The target was a STAS/SEC14 domain-containing protein from Chryseolinea soli, or possibly a single domain of it. Its binding site spanned helices, strands and loops, mixing hydrophobic and polar side chains.

Target sequence: MQLFFETDYIIISYDKANQVLVGKWKIAPTSAEFREGMNSLIAAMEHFKTGKILTDTTYLGTIHPNDQRWSATEWKQRATKVGYSKIAIIIPADVFTQMAVEDTINQLESPLLFAYFNNTEDAIDWIK

The binder was a nanobody, numbered here sequentially along its chain.

Starting sequence: EVQLVESGGGLVQAGGSLRLSCVASGIKLGLFLVAWYRQPPGNERDWVATIQFGRLEYADSVKGRFTVSRDNAKNTLYLQMNSLEPEDTATYYCWDWFLAIWGQGTLVTVSS

Folding the sequences together gives this model.
Amino acid sequence: MQLFFETDYIIISYDKANQVLVGKWKIAPTSAEFREGMNSLIAAMEHFKTGKILTDTTYLGTIHPNDQRWSATEWKQRATKVGYSKIAIIIPADVFTQMAVEDTINQLESPLLFAYFNNTEDAIDWIK
Amino acid sequence: EVQLVESGGGLVQAGGSLRLSCVASGIKLGLFLVAWYRQPPGNERDWVATIQFGRLEYADSVKGRFTVSRDNAKNTLYLQMNSLEPEDTATYYCWDWFLAIWGQGTLVTVSS
């Protein structure tokens, strides 16, 4: 694992063997911290030439509505331009156990693939 | 084709209740983050509620009156609206975070 960016609220590293960015939200960020962390993910994707992200959102907390829209539109457009294509999302275990198994992996006709997990091992196995 | 389709809007008297539905096709709804918004006549869209990883958040103006729920088997998100007030009059939209798409909206009119 090669460290790229770390603050009190996020750590971003690169898994060279699997060519995957690994982001972990360490605490619930403010709006400014959320946007800084998300923008650093774009910088990391551009730097390492990978479009695959594993993100641990266990401690992310609730995203402000304005940041929900920004991340879904402006951020995603920019991320896609640098190759963003696949995301594995680690979520709180209590949330994961409430989901049906078929709901954890997106089977849509979409250029972006995503799936939910409750552990890093399964997330790595899926995204690699 | 991926779509969100809202329904269940209508005319209701103040103090009444309505249940809105948002049915998704081409995508499994309720996976990451889905939100309800509303657009009062002549105004911008305002955030109403979000379900994020099963956690519910509500705008202050609707807390205690509105409830979000979902039925995964029907690929449907619901907004239960109770104790409706005239200021709740708006077109209500479902919004999916992952695809950044909106439904076409369903009109709710609350008469005094």

All structures and outcomes were computed, not measured, with each effect judged by comparing modelled interfaces. Each mutant was built on, and compared with, the working design, meaning the best one so far.

## Mutant 1: p.Phe53Leu

In CDR2, p.Phe53Leu left the nanobody a stronger predicted binder. Phenylalanine had packed against the target's Thr57, Ile91, Val95 and Tyr116, of which leucine kept Ile91 and Val95. Meanwhile, the binder's Phe32 gained contact with target Thr57 and Ile63, suggesting that the smaller side chain let CDR1 settle closer. This mutant became the working design.

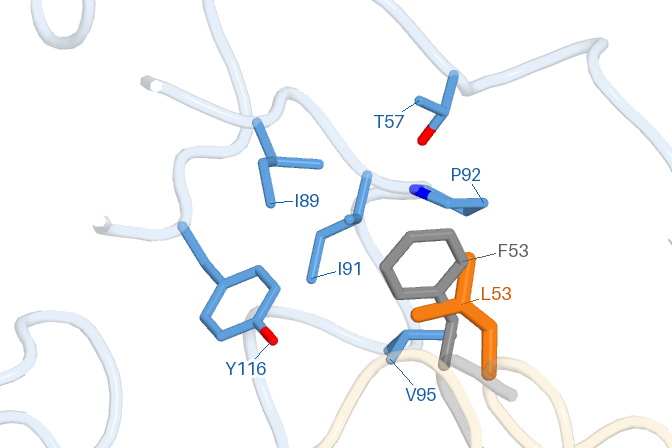
The p.Phe53Leu change, with the old side chain gray, the new one orange, and target residues including Thr57, Ile91, Val95 and Tyr116 blue. Each close-up shows one of several predicted models, with close polar atoms joined by dashes; the text goes by what most predictions agree on, which may be fewer bonds.

## Mutant 2: p.Gln52Val

In the p.Gln52Val mutant, predicted recognition of the target was far poorer than in the working design. This CDR2 glutamine had hydrogen-bonded to the backbone of target Gly61 and Ile63. Valine, short and nonpolar, only grazed that loop, and losing those bonds probably explained the drop.

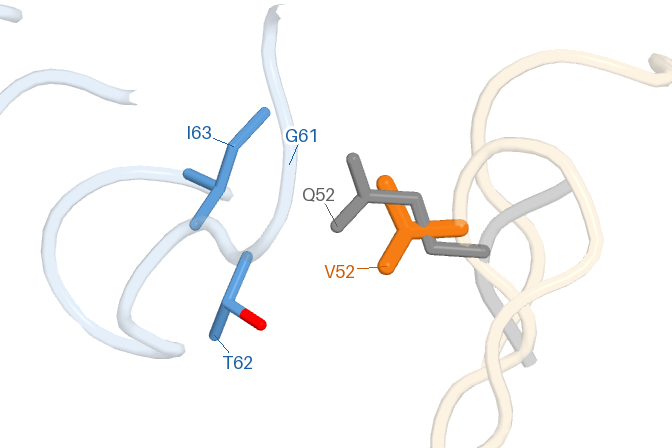
The p.Gln52Val change beside target Gly61, Thr62 and Ile63.

## Mutant 3: p.Leu31Ser

For p.Leu31Ser in CDR1, modelled binding deteriorated. Leucine had rested on the target's Met99 and Tyr116. Serine still reached both and added a hydrogen bond to target Asp103, but this apparently could not make up for the lost hydrophobic bulk.

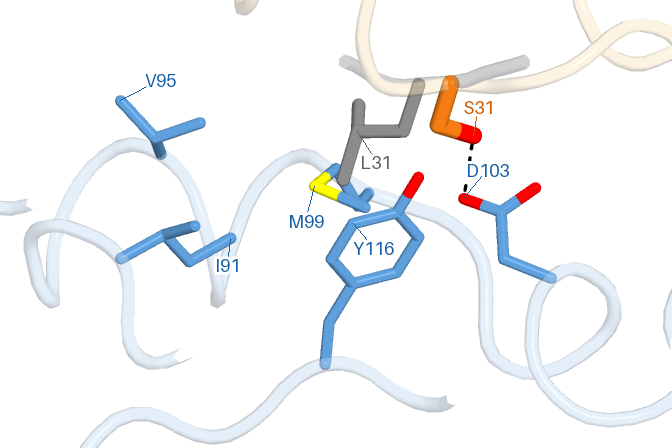
The p.Leu31Ser change near target Met99, Asp103 and Tyr116.

## Mutant 4: p.Gly26Arg

With p.Gly26Arg introduced, predicted affinity held roughly steady. Glycine and arginine alike merely brushed the target's Leu108, so this CDR1 position seemed peripheral. The change was not kept.

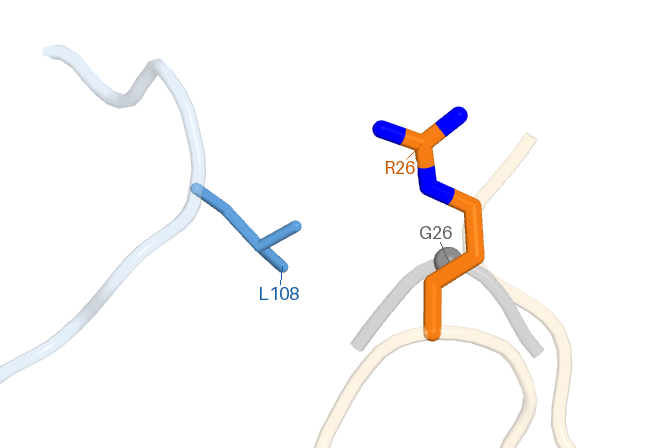
The p.Gly26Arg change near target Leu108.

## Mutant 5: p.Phe32Leu, p.Glu57Ala and p.Leu99Arg

Together, p.Phe32Leu, p.Glu57Ala and p.Leu99Arg made a weaker predicted binder. In CDR1, Leu32 kept the target's Ile89 and Tyr116 but lost the ring's contacts with target Thr57 and Ile63. In CDR2, Ala57 gave up most of glutamate's packing on target Thr62, while in CDR3, Arg99 newly reached target Phe114. This mutant alone could not separate their effects.

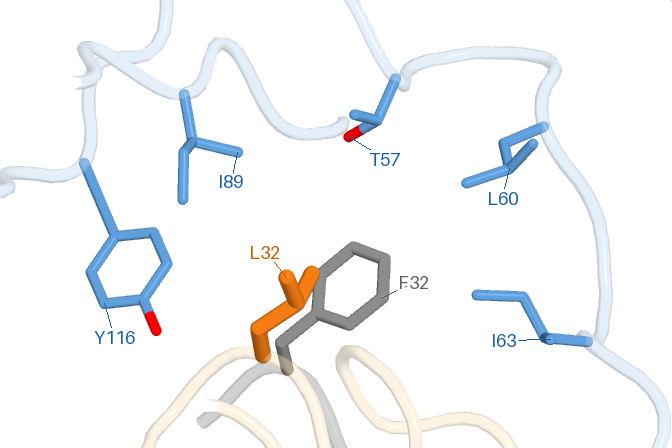
The p.Phe32Leu change among target Thr57, Ile63, Ile89 and Tyr116.

## Mutant 6: p.Thr50Ser

In the p.Thr50Ser mutant, computed recognition was poorer than in the working design. This CDR2 threonine had both packed against and hydrogen-bonded to the target's Gln68. Serine scarcely met that residue despite retaining a hydroxyl, so threonine's methyl group may have supplied packing and held the hydroxyl in place.

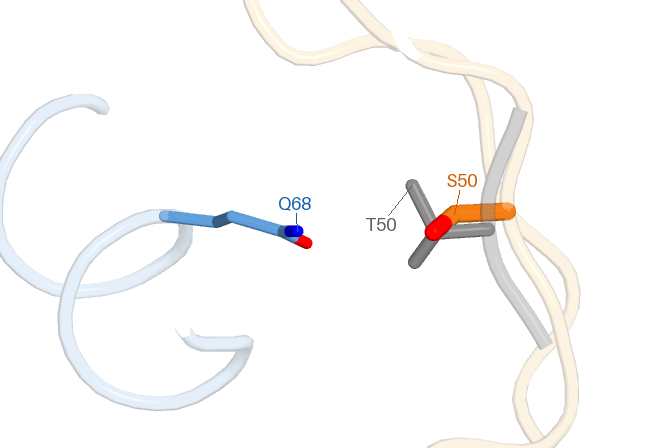
The p.Thr50Ser change beside target Gln68.

## Mutant 7: p.Gln52Tyr

For p.Gln52Tyr, predicted binding deteriorated sharply. Tyrosine lay against the target's Gly61, Thr62 and Ile63 but made none of glutamine's backbone hydrogen bonds, and the binder's Phe32 and Leu53 lost some packing. Taken with the valine result, this suggested that the loop needed a well-placed amide more than surface coverage.

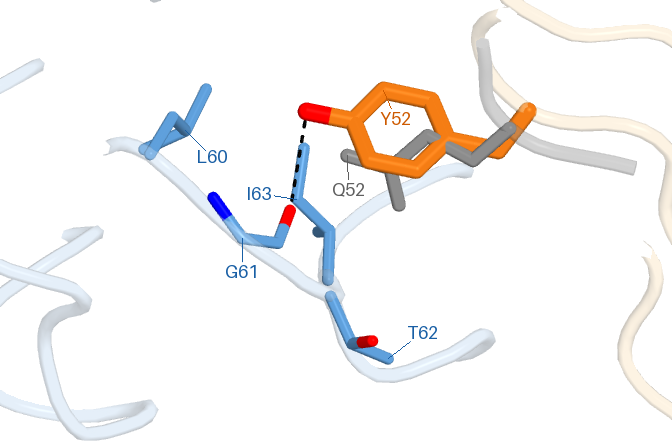
The p.Gln52Tyr change against target Gly61, Thr62 and Ile63.

## Mutant 8: p.Arg55Ser

With p.Arg55Ser introduced in CDR2, expected affinity hardly moved. Arginine had leaned on the target's Gly61, whereas serine only skimmed target Thr62. The arginine contact seemed dispensable, but the change offered no gain and was set aside.

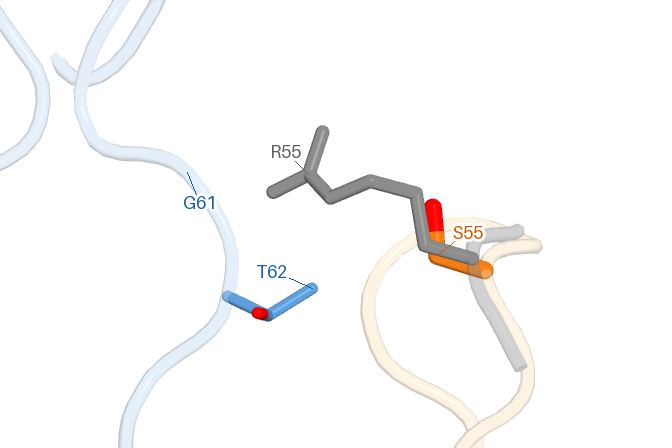
The p.Arg55Ser change near target Gly61 and Thr62.

## Mutant 9: p.Phe32Leu

On its own, p.Phe32Leu left the nanobody a weaker predicted binder. Phenylalanine had spanned the target's Thr57, Ile63, Ile89 and Tyr116. Leucine engaged only Tyr116, through packing and a backbone hydrogen bond, and probably underfilled this largely hydrophobic patch. This change might therefore have accounted for the decline in mutant 5.

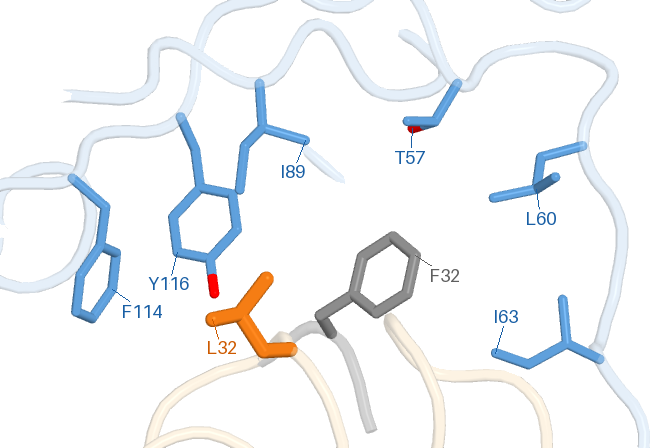
The p.Phe32Leu change facing target Thr57, Ile63, Ile89 and Tyr116.

## Mutant 10: p.Lys28Tyr

In the p.Lys28Tyr mutant, predicted recognition about equalled that of the working design. Tyrosine preserved this CDR1 position's packing on target Asp103 but lost lysine's salt bridge to it. The charge pair apparently added little, as is common where water competes for charged groups. Lysine was retained.

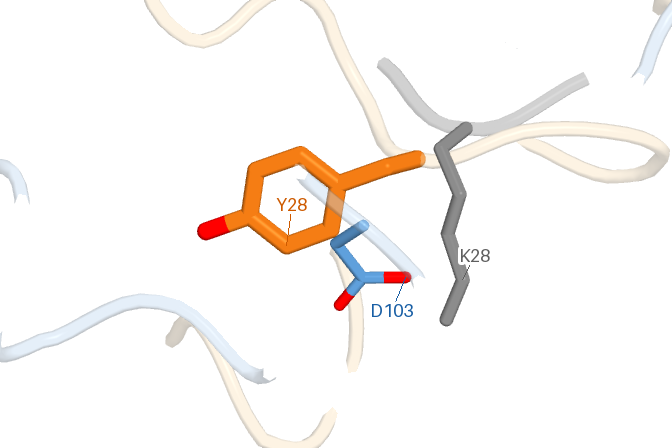
The p.Lys28Tyr change beside target Asp103.

## Mutant 11: p.Leu53Asn

For p.Leu53Asn, modelled binding improved. Leucine had offered only packing, on the target's Ile91 and Val95. Asparagine packed on Ile91 and Pro92 and hydrogen-bonded to both the backbone and side chain of target Thr57. Its compact amide probably satisfied polar groups that neither leucine nor phenylalanine could. The binder's Ile27, Leu31 and Phe32 also gained hydrophobic contacts, and this became the working design.

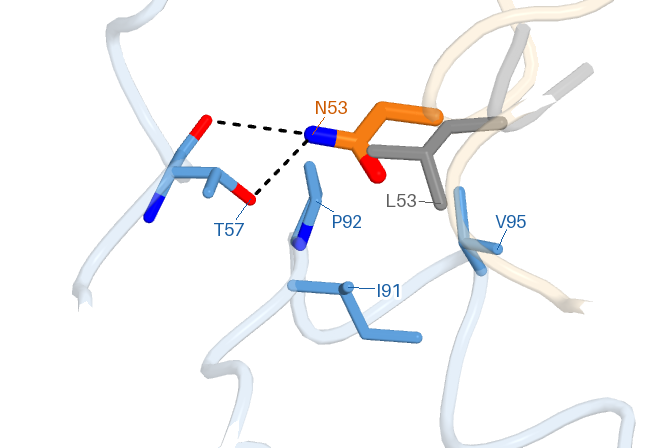
The p.Leu53Asn change among target Thr57, Ile91, Pro92 and Val95.

## Mutant 12: p.Phe98Tyr

With p.Phe98Tyr introduced in CDR3, computed affinity stayed about level. Both rings packed on the target's Leu112 and Phe114, and both residues made a backbone hydrogen bond to target Lys76. Tyrosine added a bond to the Leu112 backbone, which may only have repaid the cost of taking its hydroxyl out of water. It was not adopted.

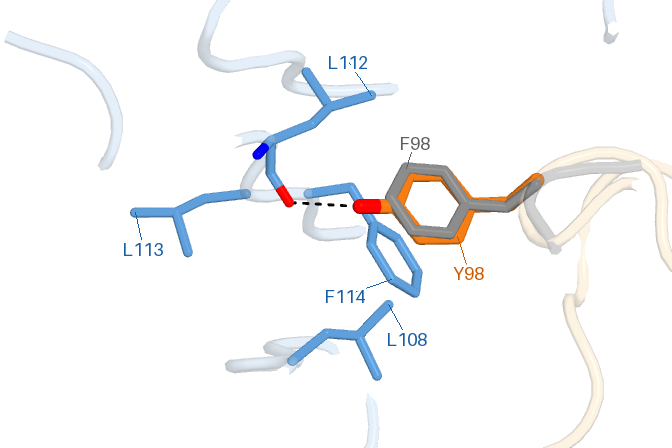
The p.Phe98Tyr change next to target Leu112 and Phe114.

## Mutant 13: p.Asn53Trp, p.Trp95Gln and p.Trp97Met

Combining p.Asn53Trp, p.Trp95Gln and p.Trp97Met produced a much weaker predicted binder. Besides removing the amide that bonded to target Thr57, the changes took away the CDR3 rings lying along the target helix at Gln68, Arg69, Ser71 and Ala72. The complex could not be modelled reliably, so the new contacts, and each change's share of the loss, remained unknown.

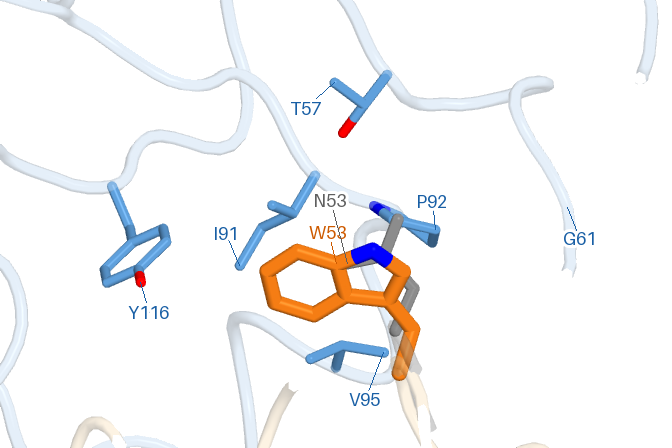
The p.Asn53Trp change with target Thr57, Ile91, Pro92 and Val95.

## Mutant 14: p.Phe32Trp, p.Gln52Ala and p.Arg55Leu

In the mutant carrying p.Phe32Trp, p.Gln52Ala and p.Arg55Leu, predicted recognition was far poorer than in the working design. The binder's Trp32 lost target Thr57 but reached Ile89 and Tyr116, and its Leu55 packed on target Gly61 and Thr62. Ala52 held no lasting contact. Losing glutamine's hydrogen bonds was a plausible cause, given mutants 2 and 7, although the alanine was not tested alone.

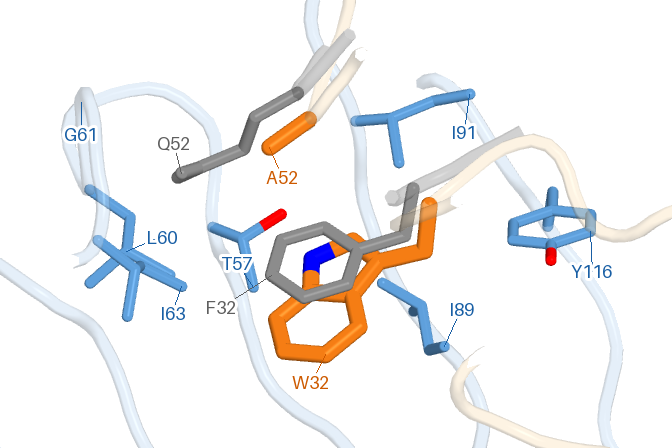
The p.Phe32Trp and p.Gln52Ala changes near target Leu60, Gly61, Ile63, Ile89 and Tyr116.

## Mutant 15: p.Gly30Arg

For p.Gly30Arg in CDR1, modelled binding deteriorated greatly. Glycine had only brushed the target's Tyr116, whereas arginine packed on Asn106, Phe114 and Tyr116 and hydrogen-bonded to the Asp103 backbone. However, the binder's Ile27 lost target Phe114, and its Leu31 lost target Ile91 and Tyr116. The long side chain seemed to have displaced more useful neighbours.

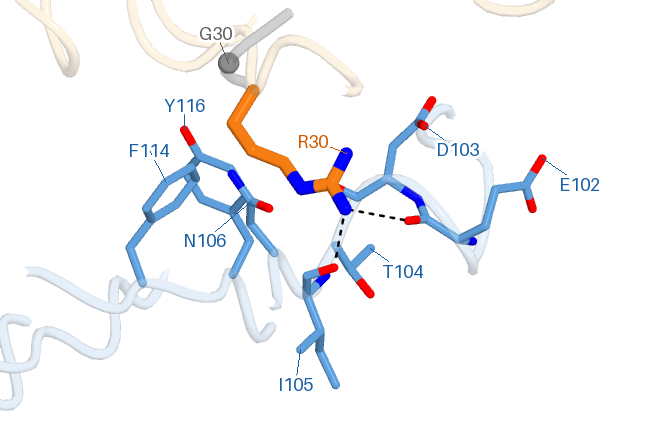
The p.Gly30Arg change among target Asp103, Asn106, Phe114 and Tyr116.

## Mutant 16: p.Gly54Leu

With p.Gly54Leu introduced in CDR2, predicted affinity fell. Where glycine had hardly met the target's Val95, leucine packed on Val95, Gln98 and Met99. Yet the binder's Asn53 lost its bond to the backbone of target Thr57, and its Lys28 left target Asp103. Glycine's small size and flexibility may have been what positioned the neighbouring asparagine.

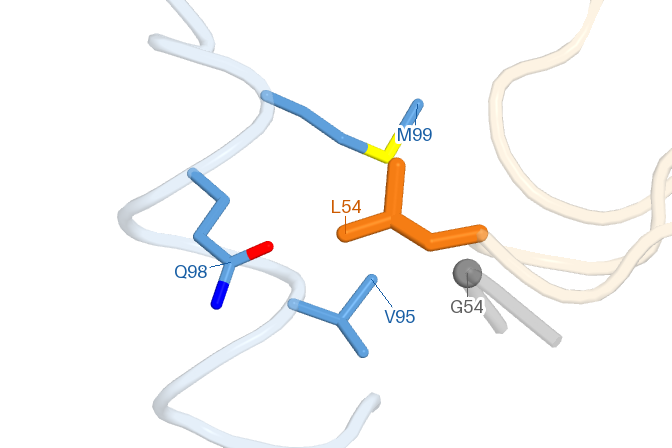
The p.Gly54Leu change against target Val95, Gln98 and Met99.

## Mutant 17: p.Arg55Tyr, p.Glu57Thr and p.Phe98Met

Together, p.Arg55Tyr, p.Glu57Thr and p.Phe98Met left the nanobody a stronger predicted binder. The binder's Tyr55 packed on target Thr62, which arginine had only skimmed, and its Thr57 kept glutamate's packing there without the hydrogen bond. Met98 left target Leu112 but retained Lys76 and Phe114, and extended to Ile87, Ile89 and Tyr116. Flexible methionine may have suited those hydrophobic strands, but no change was isolated, and all were carried forward.

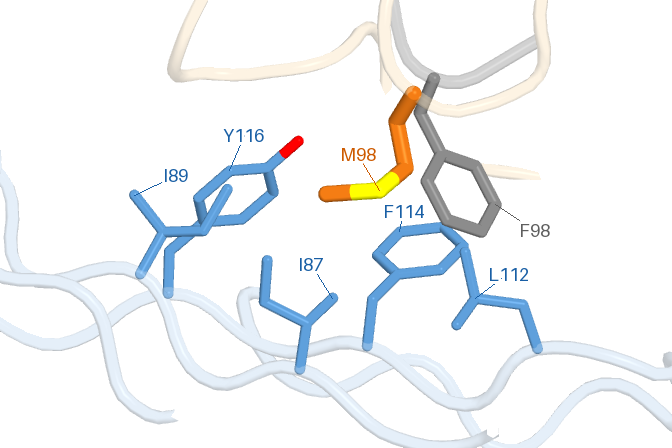
The p.Phe98Met change facing target Ile87, Ile89, Leu112, Phe114 and Tyr116.

## The final design

Mutant 17 was the best overall, differing from the start by p.Phe53Asn, p.Arg55Tyr, p.Glu57Thr and p.Phe98Met. Its interface was modelled confidently, and it was predicted to bind far better than the starting nanobody.

Final sequence: EVQLVESGGGLVQAGGSLRLSCVASGIKLGLFLVAWYRQPPGNERDWVATIQNGYLTYADSVKGRFTVSRDNAKNTLYLQMNSLEPEDTATYYCWDWMLAIWGQGTLVTVSS

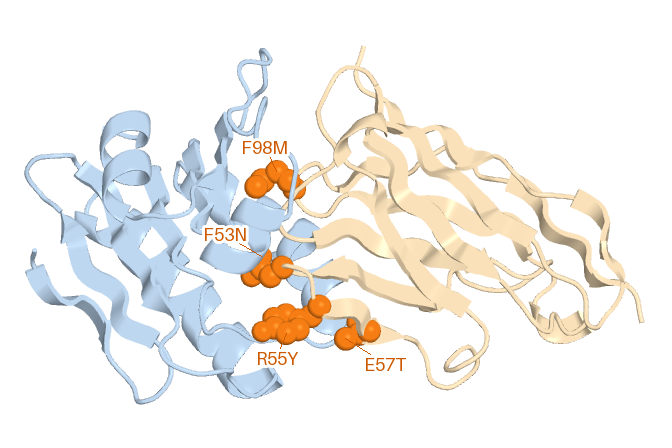
The final complex, with the target pale blue, the binder pale orange, and side chains differing from the start as orange spheres.

## What the target wanted

The predictions favored precisely placed polar groups in the binder's CDR2: Gln52 for the backbone of target Gly61 and Ile63, Asn53 for target Thr57, and Thr50 for target Gln68. Beside them, they favored hydrophobic bulk at binder Leu31 and Phe32, covering target Leu60, Ile89, Met99 and Tyr116. In CDR3, Trp95 and Trp97 covered the target helix and Met98 its strands, though their individual worth was untested. Binder positions 26, 28 and 55 tolerated the single substitutions tried.

The predictions argued against replacing Gln52, shrinking residues 31, 32 or 50, and putting large side chains at the binder's Gly30 or Gly54. Extra contacts did not pay when they came at the expense of those already anchoring the interface.